# Side-chain replacements in a nanobody against UPF0235 protein CMO55_04330

The target is the bacterial UPF0235 protein CMO55_04330: MKRIEVKVKPNARESSLTQGEDGNWVARLKSPPVDGKANRELIALVAKKFGVAKRQIVIRIGAGSRLKQIQILD

The starting binder is a nanobody, numbered sequentially rather than by an antibody scheme: QVQLVESGGGSVQAGGSLRLSCAASGSTFIIIDAGWFRQAPGKEREGVAALSTLDGKTYYADSVKGRFTVSLDNAKNTVYLQMNSLKPEDTALYYCAAGVNWSDSPDIEERMNYWGQGTQVTVSA

Predicted complex (target, then binder):
Amino acid sequence: MKRIEVKVKPNARESSLTQGEDGNWVARLKSPPVDGKANRELIALVAKKFGVAKRQIVIRIGAGSRLKQIQILD
Amino acid sequence: QVQLVESGGGSVQAGGSLRLSCAASGSTFIIIDAGWFRQAPGKEREGVAALSTLDGKTYYADSVKGRFTVSLDNAKNTVYLQMNSLKPEDTALYYCAAGVNWSDSPDIEERMNYWGQGTQVTVSA
């Protein structure tokens, strides 16, 4: 099981998942944060970045609404 | 530790309404699929209503279509079942269930990872 922490920036102009200089992940999502579209977009970005199936991804609530902990199951 | 806790059950006369709630206590997971199941004495558990947050699609058993509405408030991690025009045949123990993984399964029960203890709904003639 791999775990990453992702800072989510909703309502962005572009859809992207990038790793900053500090090693932390930032997800820019076009979707608003209040419906399942944002979660769908985040799952798709993580699955593509790490080359895994979408079913392997579980989103957990982190220390605040903008921080998500992502579990990538084996 | 994740626990689903149902509330809103009780006794009502036929034609009445009840609203069931299910809260994910202690949960840190974001719910992907949510559903309600029921089991009457001597019968197998059956799916009543479910929804997927990924595509917004809903499922309803034929026996409850037009009378029941399932919803999810992800901000509160709370699942609801609005039950209108209740019939004695709706009498059952109602279970909340939640799934936290993306699933393409057409079987709504297979999408669920967590289950509540159940809340009793009794409808008198």

Every structure and outcome here comes from computation, and none has been measured.

Step 1. T53N/L54W puts an amide and a large aromatic ring side by side in the binder's CDR2 loop. The starting design, our first baseline, has no reliable placement on the target, so what T53 and L54 touch is unknown. Carrying T53N/L54W, the binder is predicted to bind worse than the baseline. The variant cannot be placed either, leaving no contacts to explain the decline, and the pair is dropped.

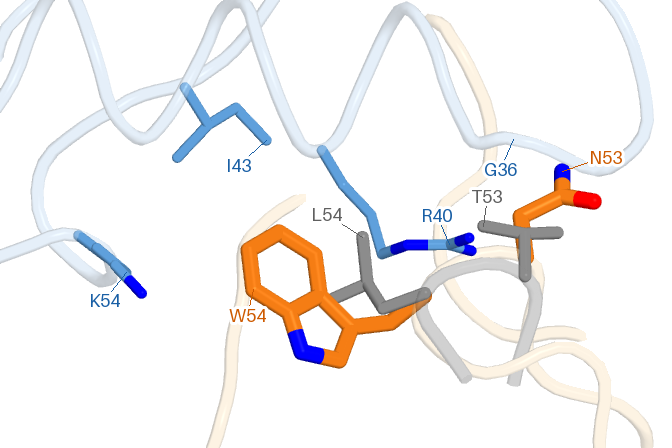
T53N/L54W near target G36, R40, I43 and K54, with old side chains in gray, new ones in orange and target residues in blue. Dashes in these pictures mark polar contacts in a single prediction; the text follows the consensus of the predictions, so the two can differ.

Step 2. F29Q exchanges an aromatic ring in CDR1, its partners unknown, for a polar amide. The predicted effect of F29Q on binding is unfavorable. The binder's position remains uncertain, so a preference for nonpolar character here is only a guess. F29 stays.

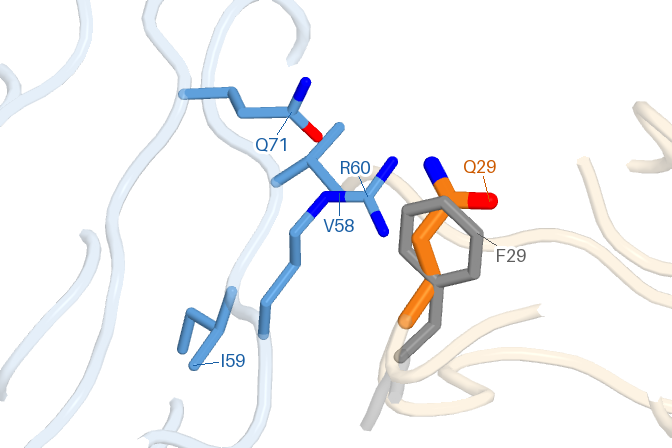
F29Q, shown with target V58, I59, R60 and Q71.

Step 3. T28Q gives the neighboring CDR1 position, also without assignable contacts, a longer polar side chain. Predicted affinity after T28Q stands about level with that of the baseline. No dependable complex emerges, and T28 is retained.

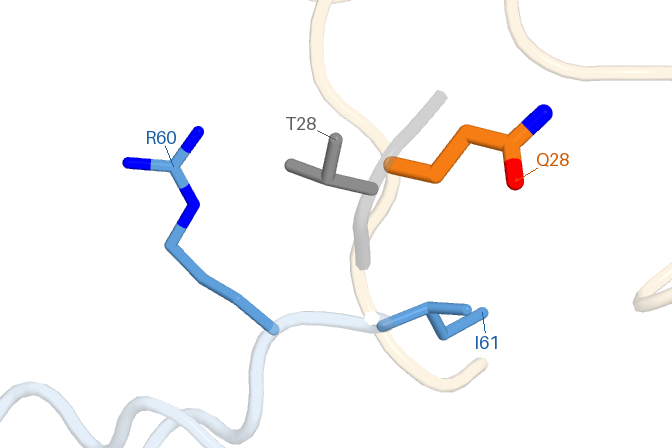
T28Q, shown with target R60 and I61.

Step 4. L54Y returns to CDR2, substituting a phenol ring for a leucine whose contacts are unresolved. With L54Y, the modelled hold of the binder on the target is essentially unchanged. There is still no trustworthy interface to interpret, and the starting design remains the baseline.

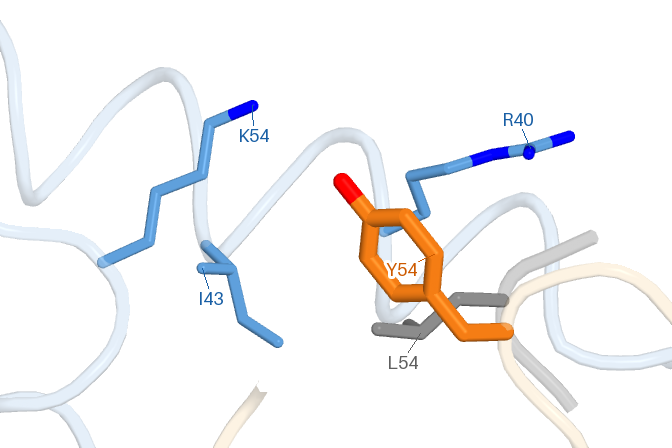
L54Y, shown with target R40, I43 and K54.

Step 5. I30V trims one carbon from a CDR1 isoleucine with no known partners. For I30V, the model expects binding to rise. The binder now takes a defined position: V30 forms a backbone-to-backbone hydrogen bond with target I59 and rests against I59 and I61, both in a strand. Valine keeps the beta branching that suits an extended backbone, and its smaller size may let the two main chains approach more easily. I30V enters the baseline.

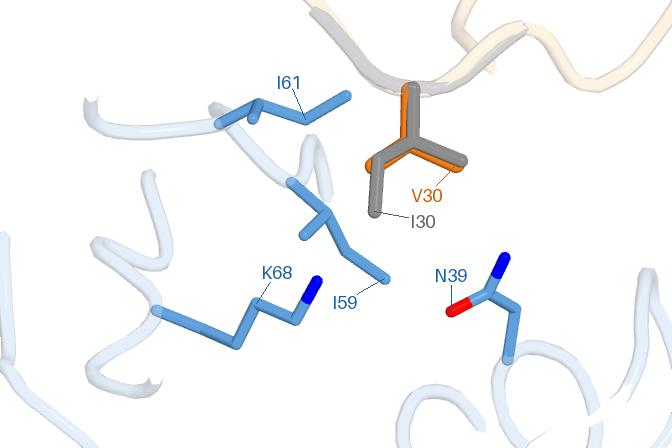
I30V, shown with target N39, I59, I61 and K68.

Step 6. N101R places a long, positively charged side chain in CDR3, where the asparagine hydrogen-bonds to the backbone of target R55. Carrying N101R, the binder is expected to bind better than the baseline. In place of that bond, R101 lies against target R55 in a helix, V58 in the strand and L73 in a loop. None of these offers an opposite charge, so the benefit probably comes from arginine's reach and the packing of its hydrocarbon stem. N101R is carried forward.

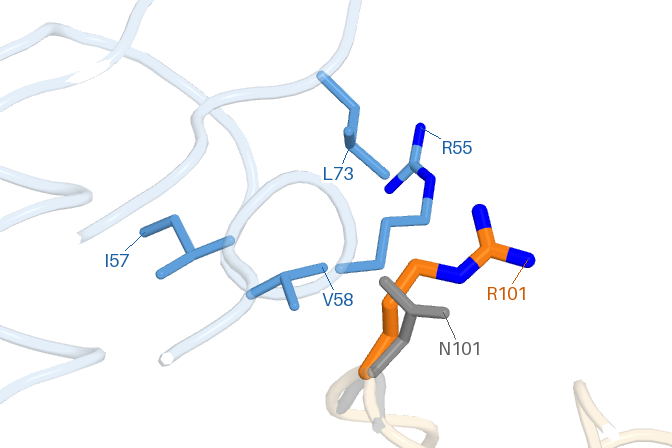
N101R, shown with target R55, I57, V58 and L73.

Step 7. R101G removes the side chain that meets target R55, V58 and L73. The computed effect of R101G on binding is strongly unfavorable. The binder can no longer be placed with confidence. Glycine offers no side chain to pack and makes a loop more flexible, and either could contribute. R101 stays.

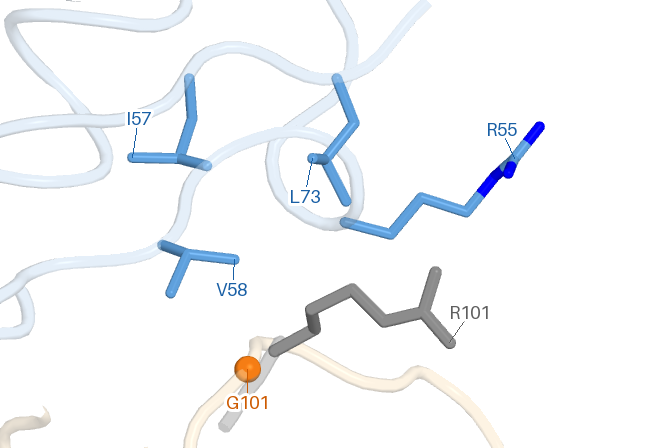
R101G, shown with target R55, I57, V58 and L73.

Step 8. T53W/L54R enlarges two CDR2 residues facing a target helix, where T53 grazes G36 and L54 leans on R40. Predicted affinity after T53W/L54R stands far below that of the baseline. The complex loses its defined arrangement. Tryptophan may crowd the helix, or the new arginine may repel target R40, but the paired replacement cannot separate these possibilities. Neither is kept.

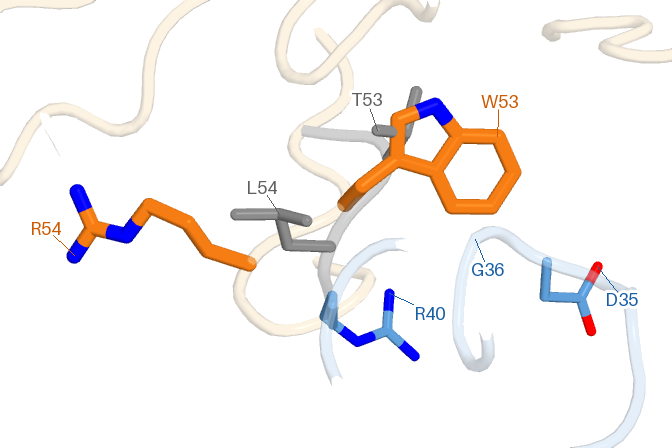
T53W/L54R, shown with target D35, G36 and R40.

Step 9. T53Y/R101Y introduces tyrosine in two loops, replacing the threonine that brushes target G36 and the arginine that spans target R55, V58 and L73. With T53Y/R101Y, the predicted hold on the target loosens greatly. No reliable placement survives to show what the rings do. A rigid, bulky side chain might fit poorly at either site, and the baseline is left as it is.

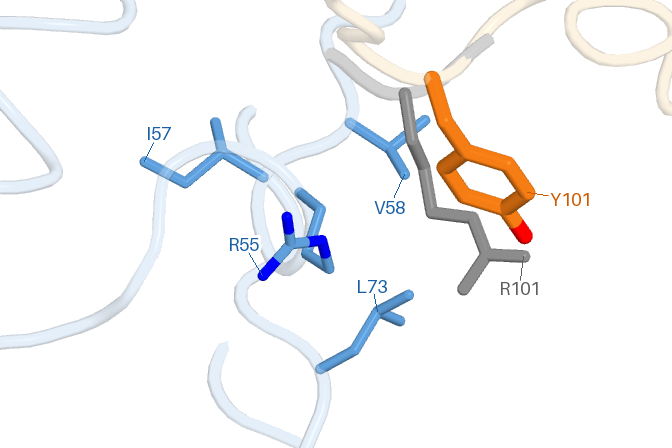
R101Y from this pair, shown with target R55, I57, V58 and L73.

Step 10. F29W/R101I enlarges the CDR1 ring lying on target V58 and R60, and puts a shorter, branched hydrocarbon where arginine reaches target R55, V58 and L73. For F29W/R101I, the model expects binding to fall. W29 keeps the same partners, but I101 touches only R55, and binder V100 also loses its contact with V58. Thinner CDR3 packing is a plausible cause, although a cost from tryptophan cannot be excluded. Both replacements are dropped.

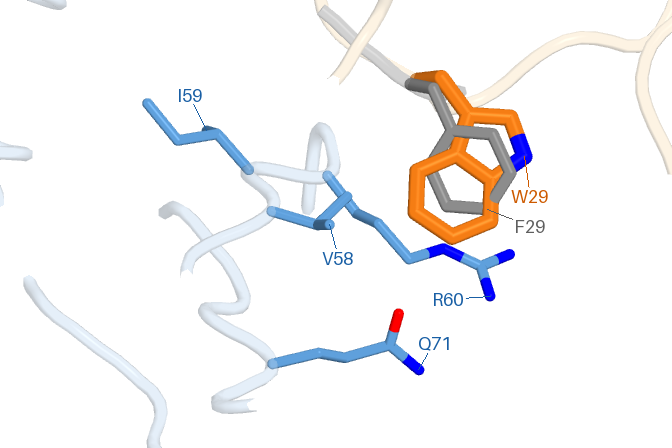
F29W from this pair, shown with target V58, I59, R60 and Q71.

Step 11. V100W/W102S in effect moves a tryptophan two places along CDR3. In the baseline, V100 touches target V58, while W102 nestles against the helical target residues R40, I43 and K54. Carrying V100W/W102S, the binder is predicted to bind far worse. Its position becomes uncertain. Serine probably cannot replace a broad ring lying against an isoleucine and two long basic side chains, though added bulk at position 100 could also hurt. V100 and W102 stay.

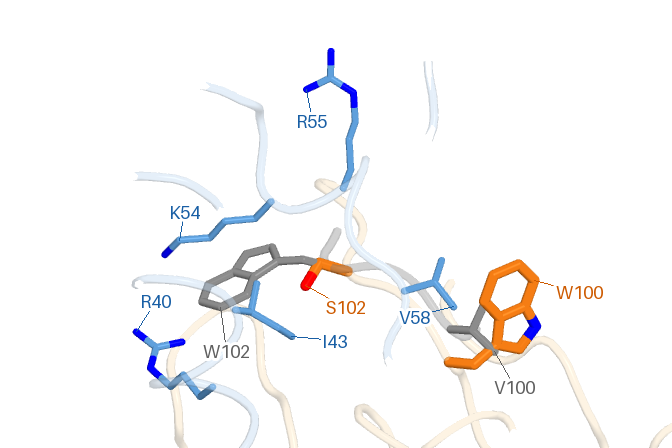
V100W/W102S, shown with target R40, I43, K54, R55 and V58.

Step 12. F29V substitutes a small, branched side chain for the ring that contacts target V58 and R60. The predicted effect of F29V on binding is favorable. V29 touches only R60, so added contact does not explain the gain. Valine may favor an extended CDR1 backbone beside the target strand. That reading fits the earlier results with glutamine and tryptophan, neither of which is beta-branched, although both come from different backgrounds. F29V joins the baseline.

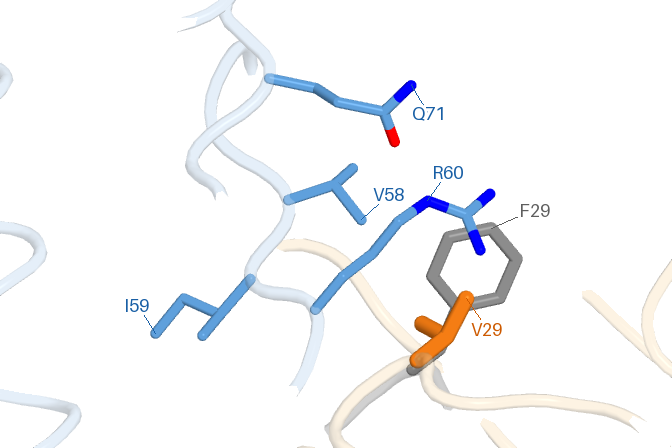
F29V, shown with target V58, I59, R60 and Q71.

Step 13. I32L/D55Q shifts the branch point of a CDR1 residue that has no consistent target partner, and neutralizes a CDR2 aspartate that just reaches target R40. Computed affinity after I32L/D55Q stands above that of the baseline. L32 now lightly touches target I43, while Q55 makes no lasting contact. Leucine may fit better beside the helix, but such faint changes explain little, and neither replacement can take the credit alone. Both are carried forward.

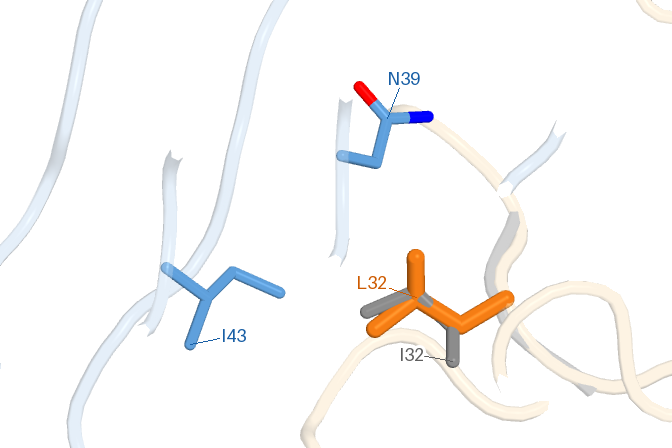
I32L from this pair, shown with target N39 and I43.

Step 14. S27N/R101Y alters a CDR1 serine that skims target R60 and the CDR3 arginine, which in this baseline rests on target R55 and V58. With S27N/R101Y, the modelled hold on the target loosens. N27 has no stable partner, and Y101 meets V58 and L73 but misses R55. A stiff ring may be less able than arginine to bridge helix and strand, though the replacement at position 27 could share the blame. The pair is set aside.

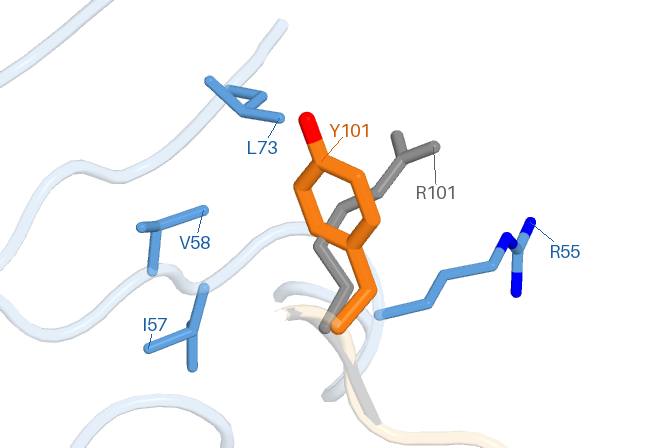
R101Y from this pair, shown with target R55, I57, V58 and L73.

Step 15. T28R/T53S replaces two threonines: T28, whose backbone hydrogen-bonds to that of target I61, and T53, in marginal contact with target G36. For T28R/T53S, the model expects binding to fall sharply. Yet R28 keeps the backbone bond and adds packing against I61, and S53 makes a backbone hydrogen bond to target R40. Elsewhere, binder S27 gains a hydrogen bond to R60 and L32 settles against I43, while L54 loses target N39. These contacts, mostly gains, do not account for so large a decline. Extra positive charge near target R60 is one possible cost. Both threonines stay.

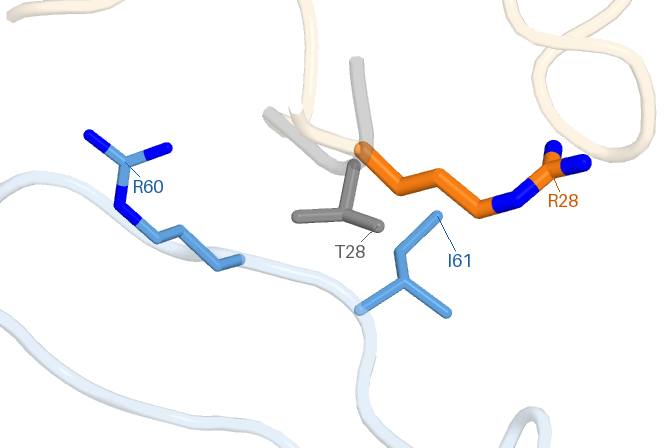
T28R from this pair, shown with target R60 and I61.

Step 16. L32P puts proline in CDR1, where leucine makes glancing contact with target I43. Carrying L32P, the binder is predicted to bind far worse than the baseline. It no longer adopts a dependable position. Isoleucine supports a defined complex without steady contact here, so the likelier cause lies in the backbone: proline restricts its angles and removes an amide hydrogen, which may distort the loop. L32 is retained.

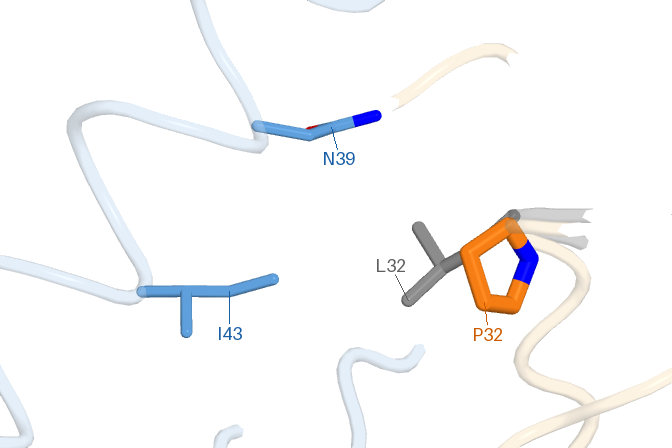
L32P, with the variant laid onto the baseline's pose beside target N39 and I43.

The best design overall comes from step 13, carries F29V/I30V/I32L/D55Q/N101R, and has a confidently modelled interface with far better predicted binding than the start: QVQLVESGGGSVQAGGSLRLSCAASGSTVVILDAGWFRQAPGKEREGVAALSTLQGKTYYADSVKGRFTVSLDNAKNTVYLQMNSLKPEDTALYYCAAGVRWSDSPDIEERMNYWGQGTQVTVSA

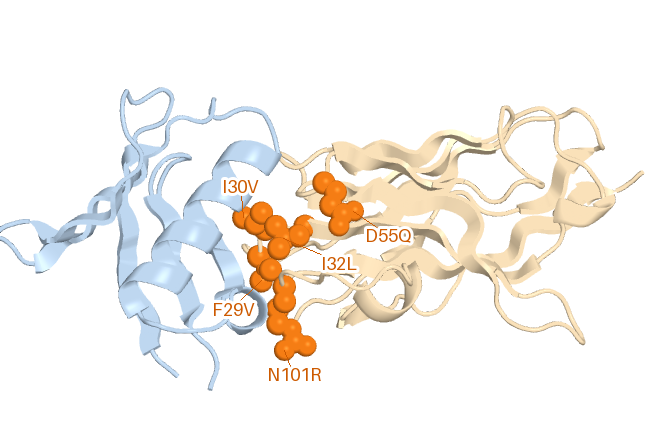
The whole final complex, with the target in pale blue, the binder in pale orange and side chains that differ from the start as orange spheres.

The predictions favor a binder that pairs its CDR1 backbone with the target's strand, T28 bonding to target I61 and V30 to target I59. Compact, beta-branched side chains suit this stretch. Valine is preferred to phenylalanine at binder position 29 and to isoleucine at position 30, where it also covers target I59 and I61, and each preference rests on a single replacement.

Around that pairing, the predictions favor side chains that pack against the target's helices, including their basic residues. Binder position 101 does best with long, flexible arginine, reaching both target R55 and V58. W102 supplies a broad aromatic face for target R40, I43 and K54, and L54 supplies a medium-sized nonpolar side chain for target N39 and R40, plus a backbone hydrogen bond to R40. Neither of those two is tested alone in a defined complex, and L32 and Q55 are supported only as a pair.

The predictions argue most directly against proline at binder position 32, glycine at 101 and, in the starting background, glutamine at 29. With less certainty, because the replacements come in pairs, they discourage changing T53, moving the tryptophan from 102 to 100, putting isoleucine or tyrosine at 101, and adding arginine at 28 or 54, close to the target's own arginines.